The surface covered by the binder, a nanobody (VHH), was a mixed one: two helices offered both greasy and charged side chains, a buried-type strand ran alongside them, and several loops closed the rim. It belongs to a universal stress protein from Anaerolineae, of which the chain shown may be a single domain. Structures and binding effects alike were computed by a structure prediction model, from its own scoring of the interface; nothing was measured.

Target sequence: MIKKILVSLDGSQLAEKALPYAQLLAQKFEAELVLVRVLHLSSDFAGGIPGIGIVREQVIRERVEAKSYLDRVLLQLRSMRLSAHAIIMDVHPTAEAIVDLAAEEAVDLIVISTHGRSGLSRWIYGSVASKVLQYAPCPVFLVRASESAKRFAV

Starting binder sequence: QVQLQESGGGLVQPGGSLRLSCAASGLSFKYSQMSWYRQAPGKERELVATTIGGGIITQYADSVKGRFTISRDNAKNTVSLQMNSLKPEDTAVYYCNLLRVQRTDLYDYWGQGTQVTVSS

A model of the two together, with the target as the first chain:
């Protein structure tokens, strides 16, 4: 019986492609959605290591933005009569955070996206998806991110 | 209830070493930013060292670089500060700080502090 479904929303377009599928599954099973965002560091650090405390402040700011986004998604889901709550994880290896949280929340299904490359590299999963598949405490519903995907969301 | 307990402070001569430890109960360090702050008498509290992202990022104040080392042990729920080549200017109360997101809210926890005194 599927009663709790975890979906990871890491702020990327790839992660957002999983949300419609998780929403549909939650509707069909009358399951609760657990929305997860793992915070990440800005690419602005590509030019060097910032001074002490700047990374801390960026994480605090990232949390505010993540909460704002998740609150909007929650409002939409609840207006559709779906049960949902959100969890923000501090900066951490994303796959480990997802696996640990799935166990902690007694999740029955993990819905995550991966990326696919048309043509030459058709078997490459993102590093997050690969590690989640290897270590998940429950079934994983993997949503392919593909430029050729043309299905309507319900 | 989250509780932080510092230990390892004391009196040491200049050039000596101390190792501070901070143990947490009530939640795991795994998803938390851990920092050491210090406050000397009559001065503002200052950030000394921080470890972020489960240890992926470690940063130090310029005044302690090369002398202090922060480390975390997520399995033991502890964070440590190894302080070498201590100077009188390092005399302060040292505080362990844990910054954590729980659900979607930010929580900022502080230990009671441990005194470090560097004097001949």
């Amino acid at each position: 019986m599927i009663k709790k479904i975890l979906v990871s929303l890491d702020g990327s377009q790839l992660a957002e492609k999983a949300l419609p599928y998780a929403q549909l599954l939650a509707q069909k099973f009358e399951a609760e959605l657990v929305l997860v965002r793992v915070l990440h560091l800005s690419s602005d650090f590509a030019g060097g290591i910032p001074g002490i405390g700047i990374v801390r402040e960026q994480v605090i700011r990232e949390r505010v933005e993540a909460k704002s986004y998740l609150d909007r998604v929650l409002l939409q889901l609840r207006s559709m009569r779906l049960s949902a709550h959100a969890i923000i994880m501090d900066v951490h290896p994303t796959a480990e955070a997802i696996v640990d949280l799935a166990a902690e929340e007694a999740v029955d299904l993990i819905v995550i996206s991966t990326h696919g490359r048309s043509g030459l590299s058709r078997w490459i999963y993102g590093s997050v998806a690969s590690k989640v598949l290897q270590y998940a405490p429950c079934p994983v519903f993997l949503v392919r991110a593909s430029e050729s995907a043309k299905r309507f969301a319900v | 209830q989250v509780q932080l307990q510092e230990s390892g402070g004391g009196l040491v001569q200049p050039g000596g070493s101390l190792r501070l430890s901070c143990a947490a109960s009530g939640l795991s360090f795994k998803y938390s930013q851990m920092s050491w702050y210090r406050q000397a008498p009559g001065k503002e509290r200052e950030l000394v060292a921080t470890t972020i992202g489960g240890g992926i990022i470690t940063q130090y104040a310029d005044s302690v670089k090369g002398r202090f080392t922060i480390s975390r042990d997520n399995a033991k729920n502890t964070v440590s500060l190894q302080m070498n080549s201590l100077k009188p200017e390092d005399t302060a109360v040292y505080y362990c700080n844990l910054l954590r997101v729980q659900r979607t809210d930010l929580y900022d926890y502080w230990g009671q502090g441990t005194q470090v005194t560097v004097s001949s």

Residues are numbered sequentially along each chain, not by an antibody scheme. In the starting model, the binder's third loop (CDR3) did much of the work. Its L99 and L106 lay against I60 of the target, V101 against I88 and R63, and T104 met K67, while N97 and D108 both engaged the target's R56. The first loop (CDR1) placed K30 and Y31 near the target's H92 and D100. The second (CDR2) set I52, I56 and I57 against V55, P93 and L41, respectively. Each trial below changed one binder residue in the running best, the most favorable design up to that point.

Trial 1 introduced Q33K in CDR1. The binder's Q33 had rested against the target's V59 and D90. The verdict on this variant was strongly destabilizing for predicted binding, and the running best was retained. The model gave no dependable placement for K33, so its contacts could not be read. Placing a charged side chain beside hydrophobic V59 may have cost more than the nearby acid, D90, could repay.

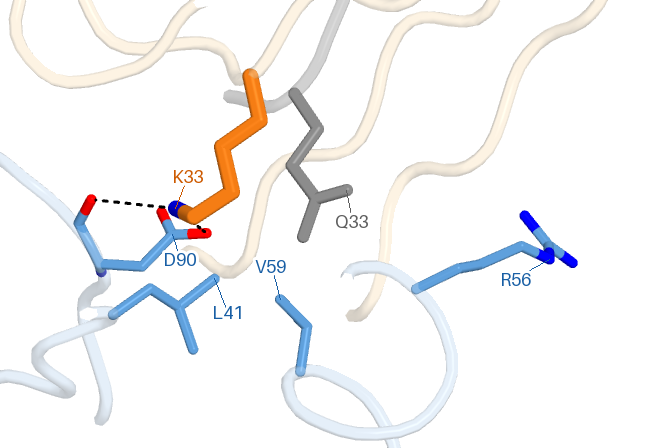
Close-up of Q33K with target residues L41, R56, V59 and D90; the old side chain is gray, the new one orange and the target's residues blue. In every panel, a dashed line is a polar contact in that particular model; some don't hold up in repeat predictions, and the text doesn't count them.

Trial 2 tested G54F in CDR2, where the glycine had made only slight contact with the target's V91 and H92. The consequence of G54F was that predicted binding worsened, and the mutation was not kept. F54 did settle against V91, and the binder's L99 gained contact with V59. However, Y31 exchanged H92 for V91 and lost its hydrogen bond to D100, while I57 came away from L41. The new ring contact probably did not compensate for these losses.

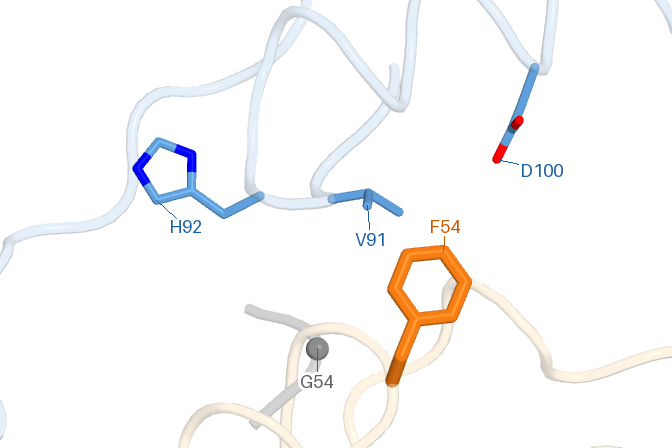
Close-up of G54F with target residues V91, H92 and D100.

Trial 3 examined I57Y, also in CDR2. The isoleucine had packed against the target's L41. Against the target, the I57Y form was predicted to perform on a par with the running best, which therefore stayed unchanged. Y57 still lay against L41; its aromatic ring probably supplied enough hydrophobic surface to stand in for the isoleucine.

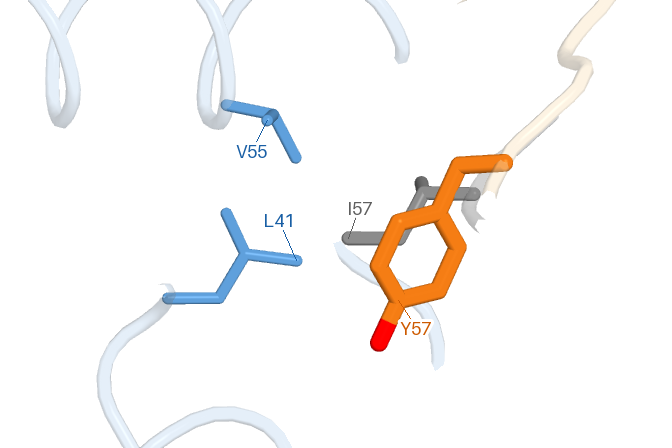
Close-up of I57Y with target residues L41 and V55.

Trial 4 carried D108Q, near the end of CDR3. The aspartate had formed a salt bridge with the target's R56. The D108Q variant was predicted to bind the target more tightly than the running best, and it became the new one. Q108 kept hold of R56 through a hydrogen bond, without the negative charge. The listed contacts do not explain why giving up a salt bridge should have helped.

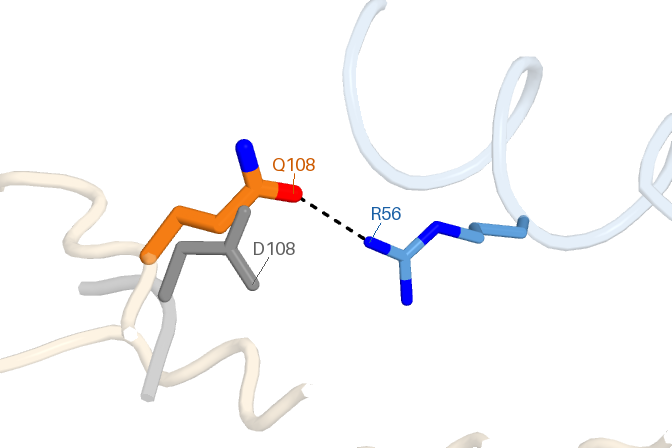
Close-up of D108Q with target residue R56.

Trial 5 returned to the CDR2 glycine with G54S. In the running best, G54 only grazed the target's H92. Per the model, G54S probably impaired recognition of the target, and by a wide margin; G54 was retained. No trustworthy pose emerged for S54. Bulk alone cannot account for the result, since serine is far smaller than the phenylalanine of trial 2 yet fared badly too, and the contacts offer no clear reason.

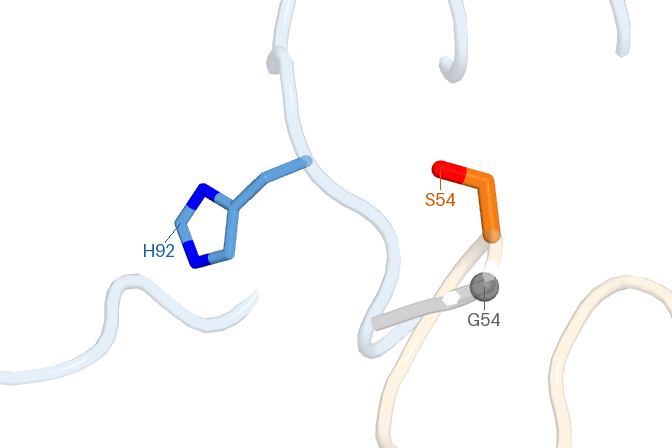
Close-up of G54S with target residue H92.

Trial 6 made V101I in CDR3, where the valine had packed against the target's R63 and I88. Toward the target, the V101I variant was predicted to be neither stronger nor weaker than the running best, so it was not carried forward. I101 kept both contacts and added D90. Elsewhere, Y31 traded H92 and its hydrogen bond to D100 for V91 and a hydrogen bond to E104, and I56 lost P93. These gains and losses may have roughly cancelled.

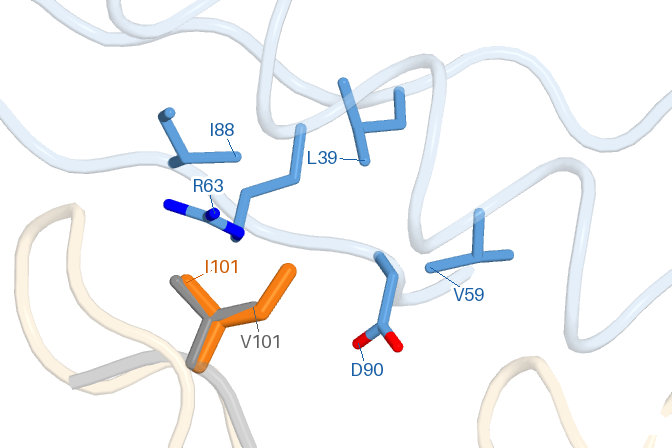
Close-up of V101I with target residues L39, V59, R63, I88 and D90.

Trial 7 placed I57T in CDR2, again replacing the isoleucine that packed against the target's L41. The verdict was strongly destabilizing for predicted binding, and I57 stayed. The model did not arrive at a reliable pose for T57. Threonine is smaller and more polar than isoleucine, so it probably offered L41 too little hydrophobic surface, a shortfall that the tyrosine of trial 3 would not have shared.

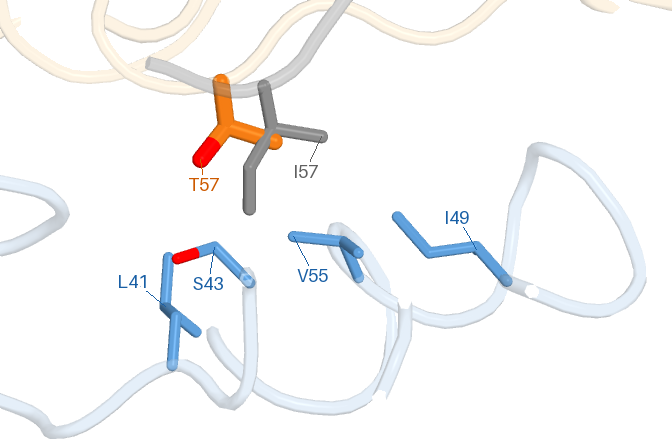
Close-up of I57T with target residues L41, S43, I49 and V55.

Trial 8 introduced L99F in CDR3. The leucine had packed against the target's R56 and I60. The consequence of L99F was that predicted binding improved, and the mutation was carried forward. F99 held both contacts and added V59. In the same model, V101 no longer touched R63 and the salt bridge between the binder's D105 and the target's K67 was absent. The larger aromatic surface of F99 probably outweighed those losses.

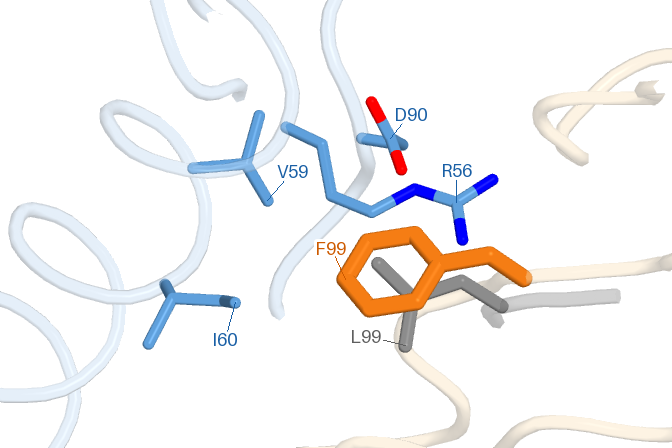
Close-up of L99F with target residues R56, V59, I60 and D90.

Trial 9 tried V101I once more, now with F99 and Q108 in place. The valine packed against the target's I88. Against the target, the V101I form was predicted to perform better than the running best, and it was adopted. I101 still lay against I88, while the binder's Q33 gained a hydrogen bond to R56. Isoleucine's extra bulk may have helped, but the neutral result in trial 6 suggests that any benefit was small or depended on F99.

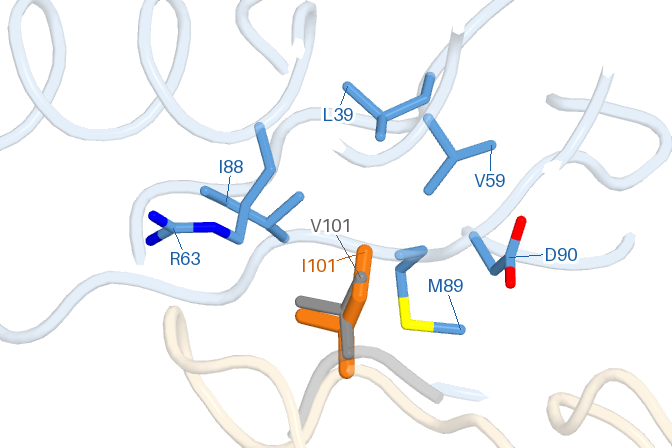
Close-up of V101I, made alongside F99, with target residues L39, V59, R63, I88, M89 and D90.

Trial 10 tested D105G in CDR3. In the running best, D105 formed a salt bridge with the target's K67. The D105G variant was predicted to bind the target far less tightly than the running best, and D105 was kept. No pose for the glycine could be relied on. Glycine has no charged side chain with which to answer K67, and that loss was probably part of the cost.

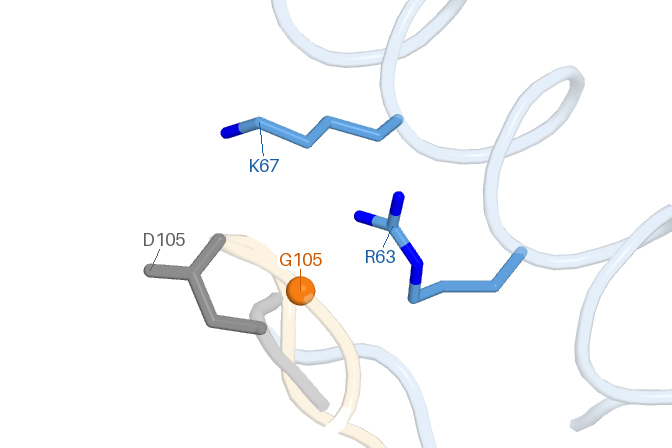
Close-up of D105G, laid onto the earlier design's pose, with target residues R63 and K67.

Trial 11 examined L106F, next along CDR3, where the leucine had packed against the target's I60 and R63. Per the model, L106F probably impaired recognition of the target, again by a wide margin, and L106 was retained. F106 kept both contacts and reached V59, and I56 gained H92. Yet F99 lost its own contact with V59, and Q33 no longer packed against R56. The larger ring probably crowded F99 rather than adding to it.

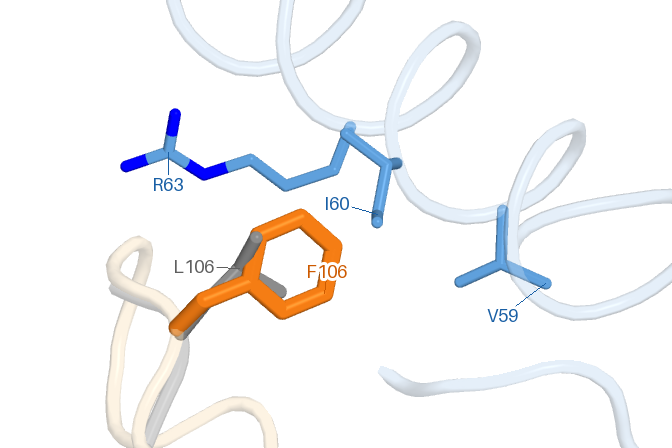
Close-up of L106F with target residues V59, I60 and R63.

Trial 12 made Y31F in CDR1. The tyrosine had packed against the target's M89, H92 and A97 and formed a hydrogen bond to D100. Toward the target, the Y31F variant was predicted to be neither stronger nor weaker than the running best, and Y31 stayed. F31 remained against M89 and H92 but lost A97 and the hydrogen bond; K30 also lost H92. The aromatic ring probably mattered more here than the hydroxyl group.

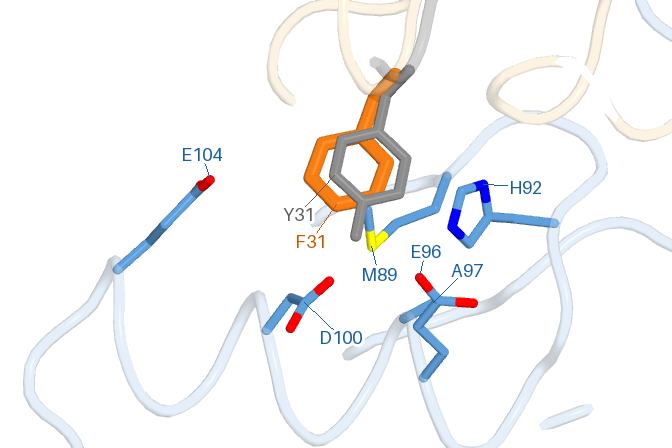
Close-up of Y31F with target residues M89, H92, E96, A97, D100 and E104.

Trial 13 placed S35R at the edge of CDR1. The serine had formed a hydrogen bond to the target's R56. The verdict was strongly destabilizing for predicted binding, and S35 was kept. The model could not position R35 with any certainty. A long, positively charged side chain in place of a small neutral one was probably repelled by R56, which carries the same charge.

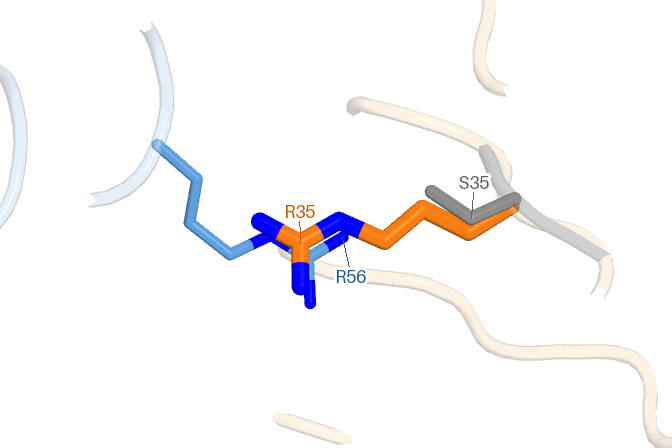
Close-up of S35R, laid onto the earlier design's pose, with target residue R56.

Trial 14 carried I101A in CDR3, cutting back the isoleucine that packed against the target's I88. The consequence of I101A was that predicted binding worsened greatly, and I101 stayed. A101 made only marginal contact with R63 and I88. I57 and Q59 both gained V55, but K30 lost its salt bridge with E96, Y31 lost A97 and Q33 lost its packing against D90. Alanine was probably too small to fill the space beside I88.

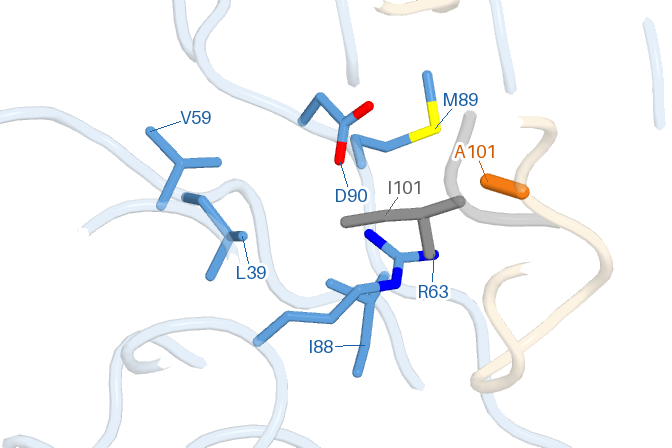
Close-up of I101A with target residues L39, V59, R63, I88, M89 and D90.

Trial 15 tested Y31K in CDR1, at the tyrosine that packed against the target's M89, H92 and A97 and hydrogen-bonded to D100. Against the target, the Y31K form was predicted to perform far worse than the running best, which was left as it was. K31 had no pose that could be trusted. Lysine's positive charge might have suited D100, but it lacks the aromatic ring that phenylalanine had preserved in trial 12, and this was probably the greater loss.

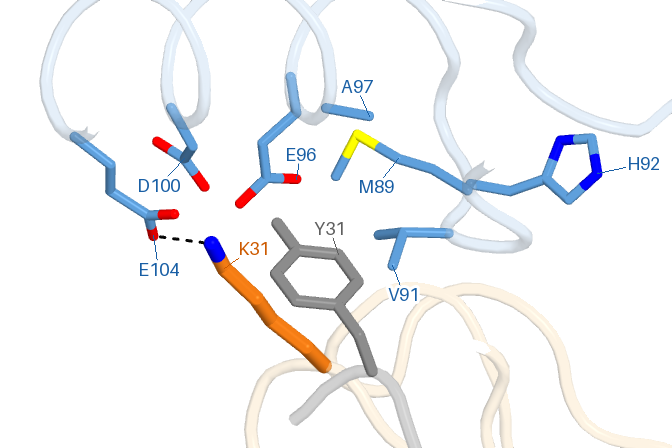
Close-up of Y31K with target residues M89, V91, H92, E96, A97, D100 and E104.

Trial 16 made K30R in CDR1. The lysine had packed against the target's H92 and formed salt bridges with E96 and D100. The K30R variant was predicted to bind the target about as tightly as the running best, so K30 was retained. R30 kept its salt bridge with D100 and packed against it, but lost E96 and H92; Y31 also lost A97. Preserving the positive charge opposite D100 was probably enough to hold binding level.

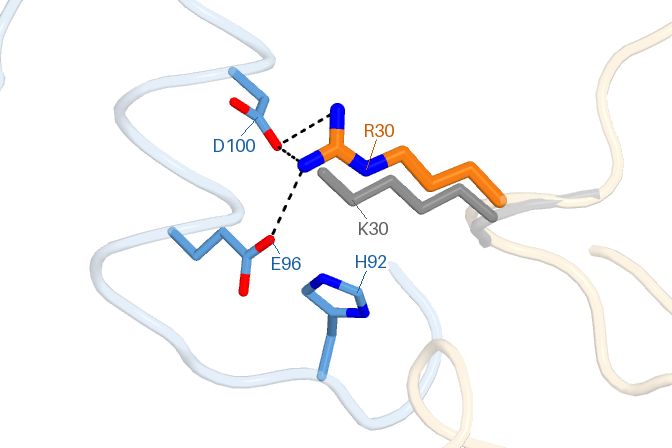
Close-up of K30R with target residues H92, E96 and D100.

The overall best was therefore the design reached in trial 9, which combined D108Q, L99F and V101I. It was predicted to bind far better than the starting design.

Final binder sequence: QVQLQESGGGLVQPGGSLRLSCAASGLSFKYSQMSWYRQAPGKERELVATTIGGGIITQYADSVKGRFTISRDNAKNTVSLQMNSLKPEDTAVYYCNLFRIQRTDLYQYWGQGTQVTVSS

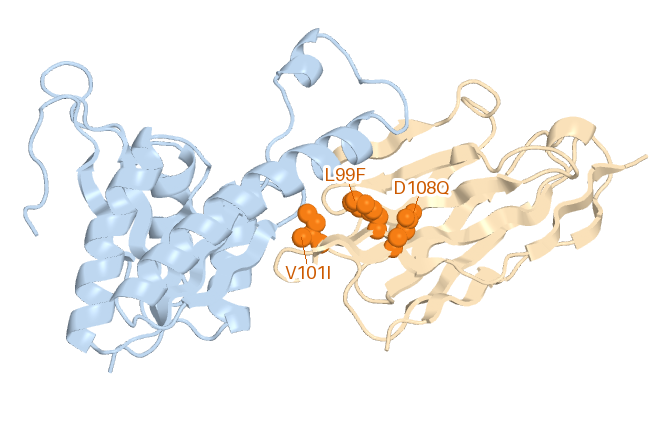
The whole final complex, with the target in pale blue, the binder in pale orange and the side chains that differ from the start as orange spheres.

Taken together, the predictions favor a binder that meets this target's hydrophobic patches with well-sized side chains and its charged residues with suitable partners. In CDR3, position 99 favors a phenylalanine against R56, V59 and I60, with leucine kept at 106, where a second phenylalanine was costly. Position 101 needs a branched aliphatic side chain against I88: alanine was too small, while the advantage of isoleucine over valine appeared only once F99 and Q108 were present. Position 57 needs hydrophobic surface for L41, which isoleucine or tyrosine can supply and threonine did not.

Around R56, the predictions favor small or neutral polar side chains, such as S35 and Q108, and warn against arginine at 35. Lysine at 33, close by, was also poorly tolerated. Toward the acidic residues E96 and D100, position 30 should stay positively charged, and position 31 should stay aromatic, with or without the hydroxyl. D105 is best left in place to face K67. Glycine is favored at 54, since both a large and a small replacement were predicted to weaken binding, for reasons the contacts only partly reveal.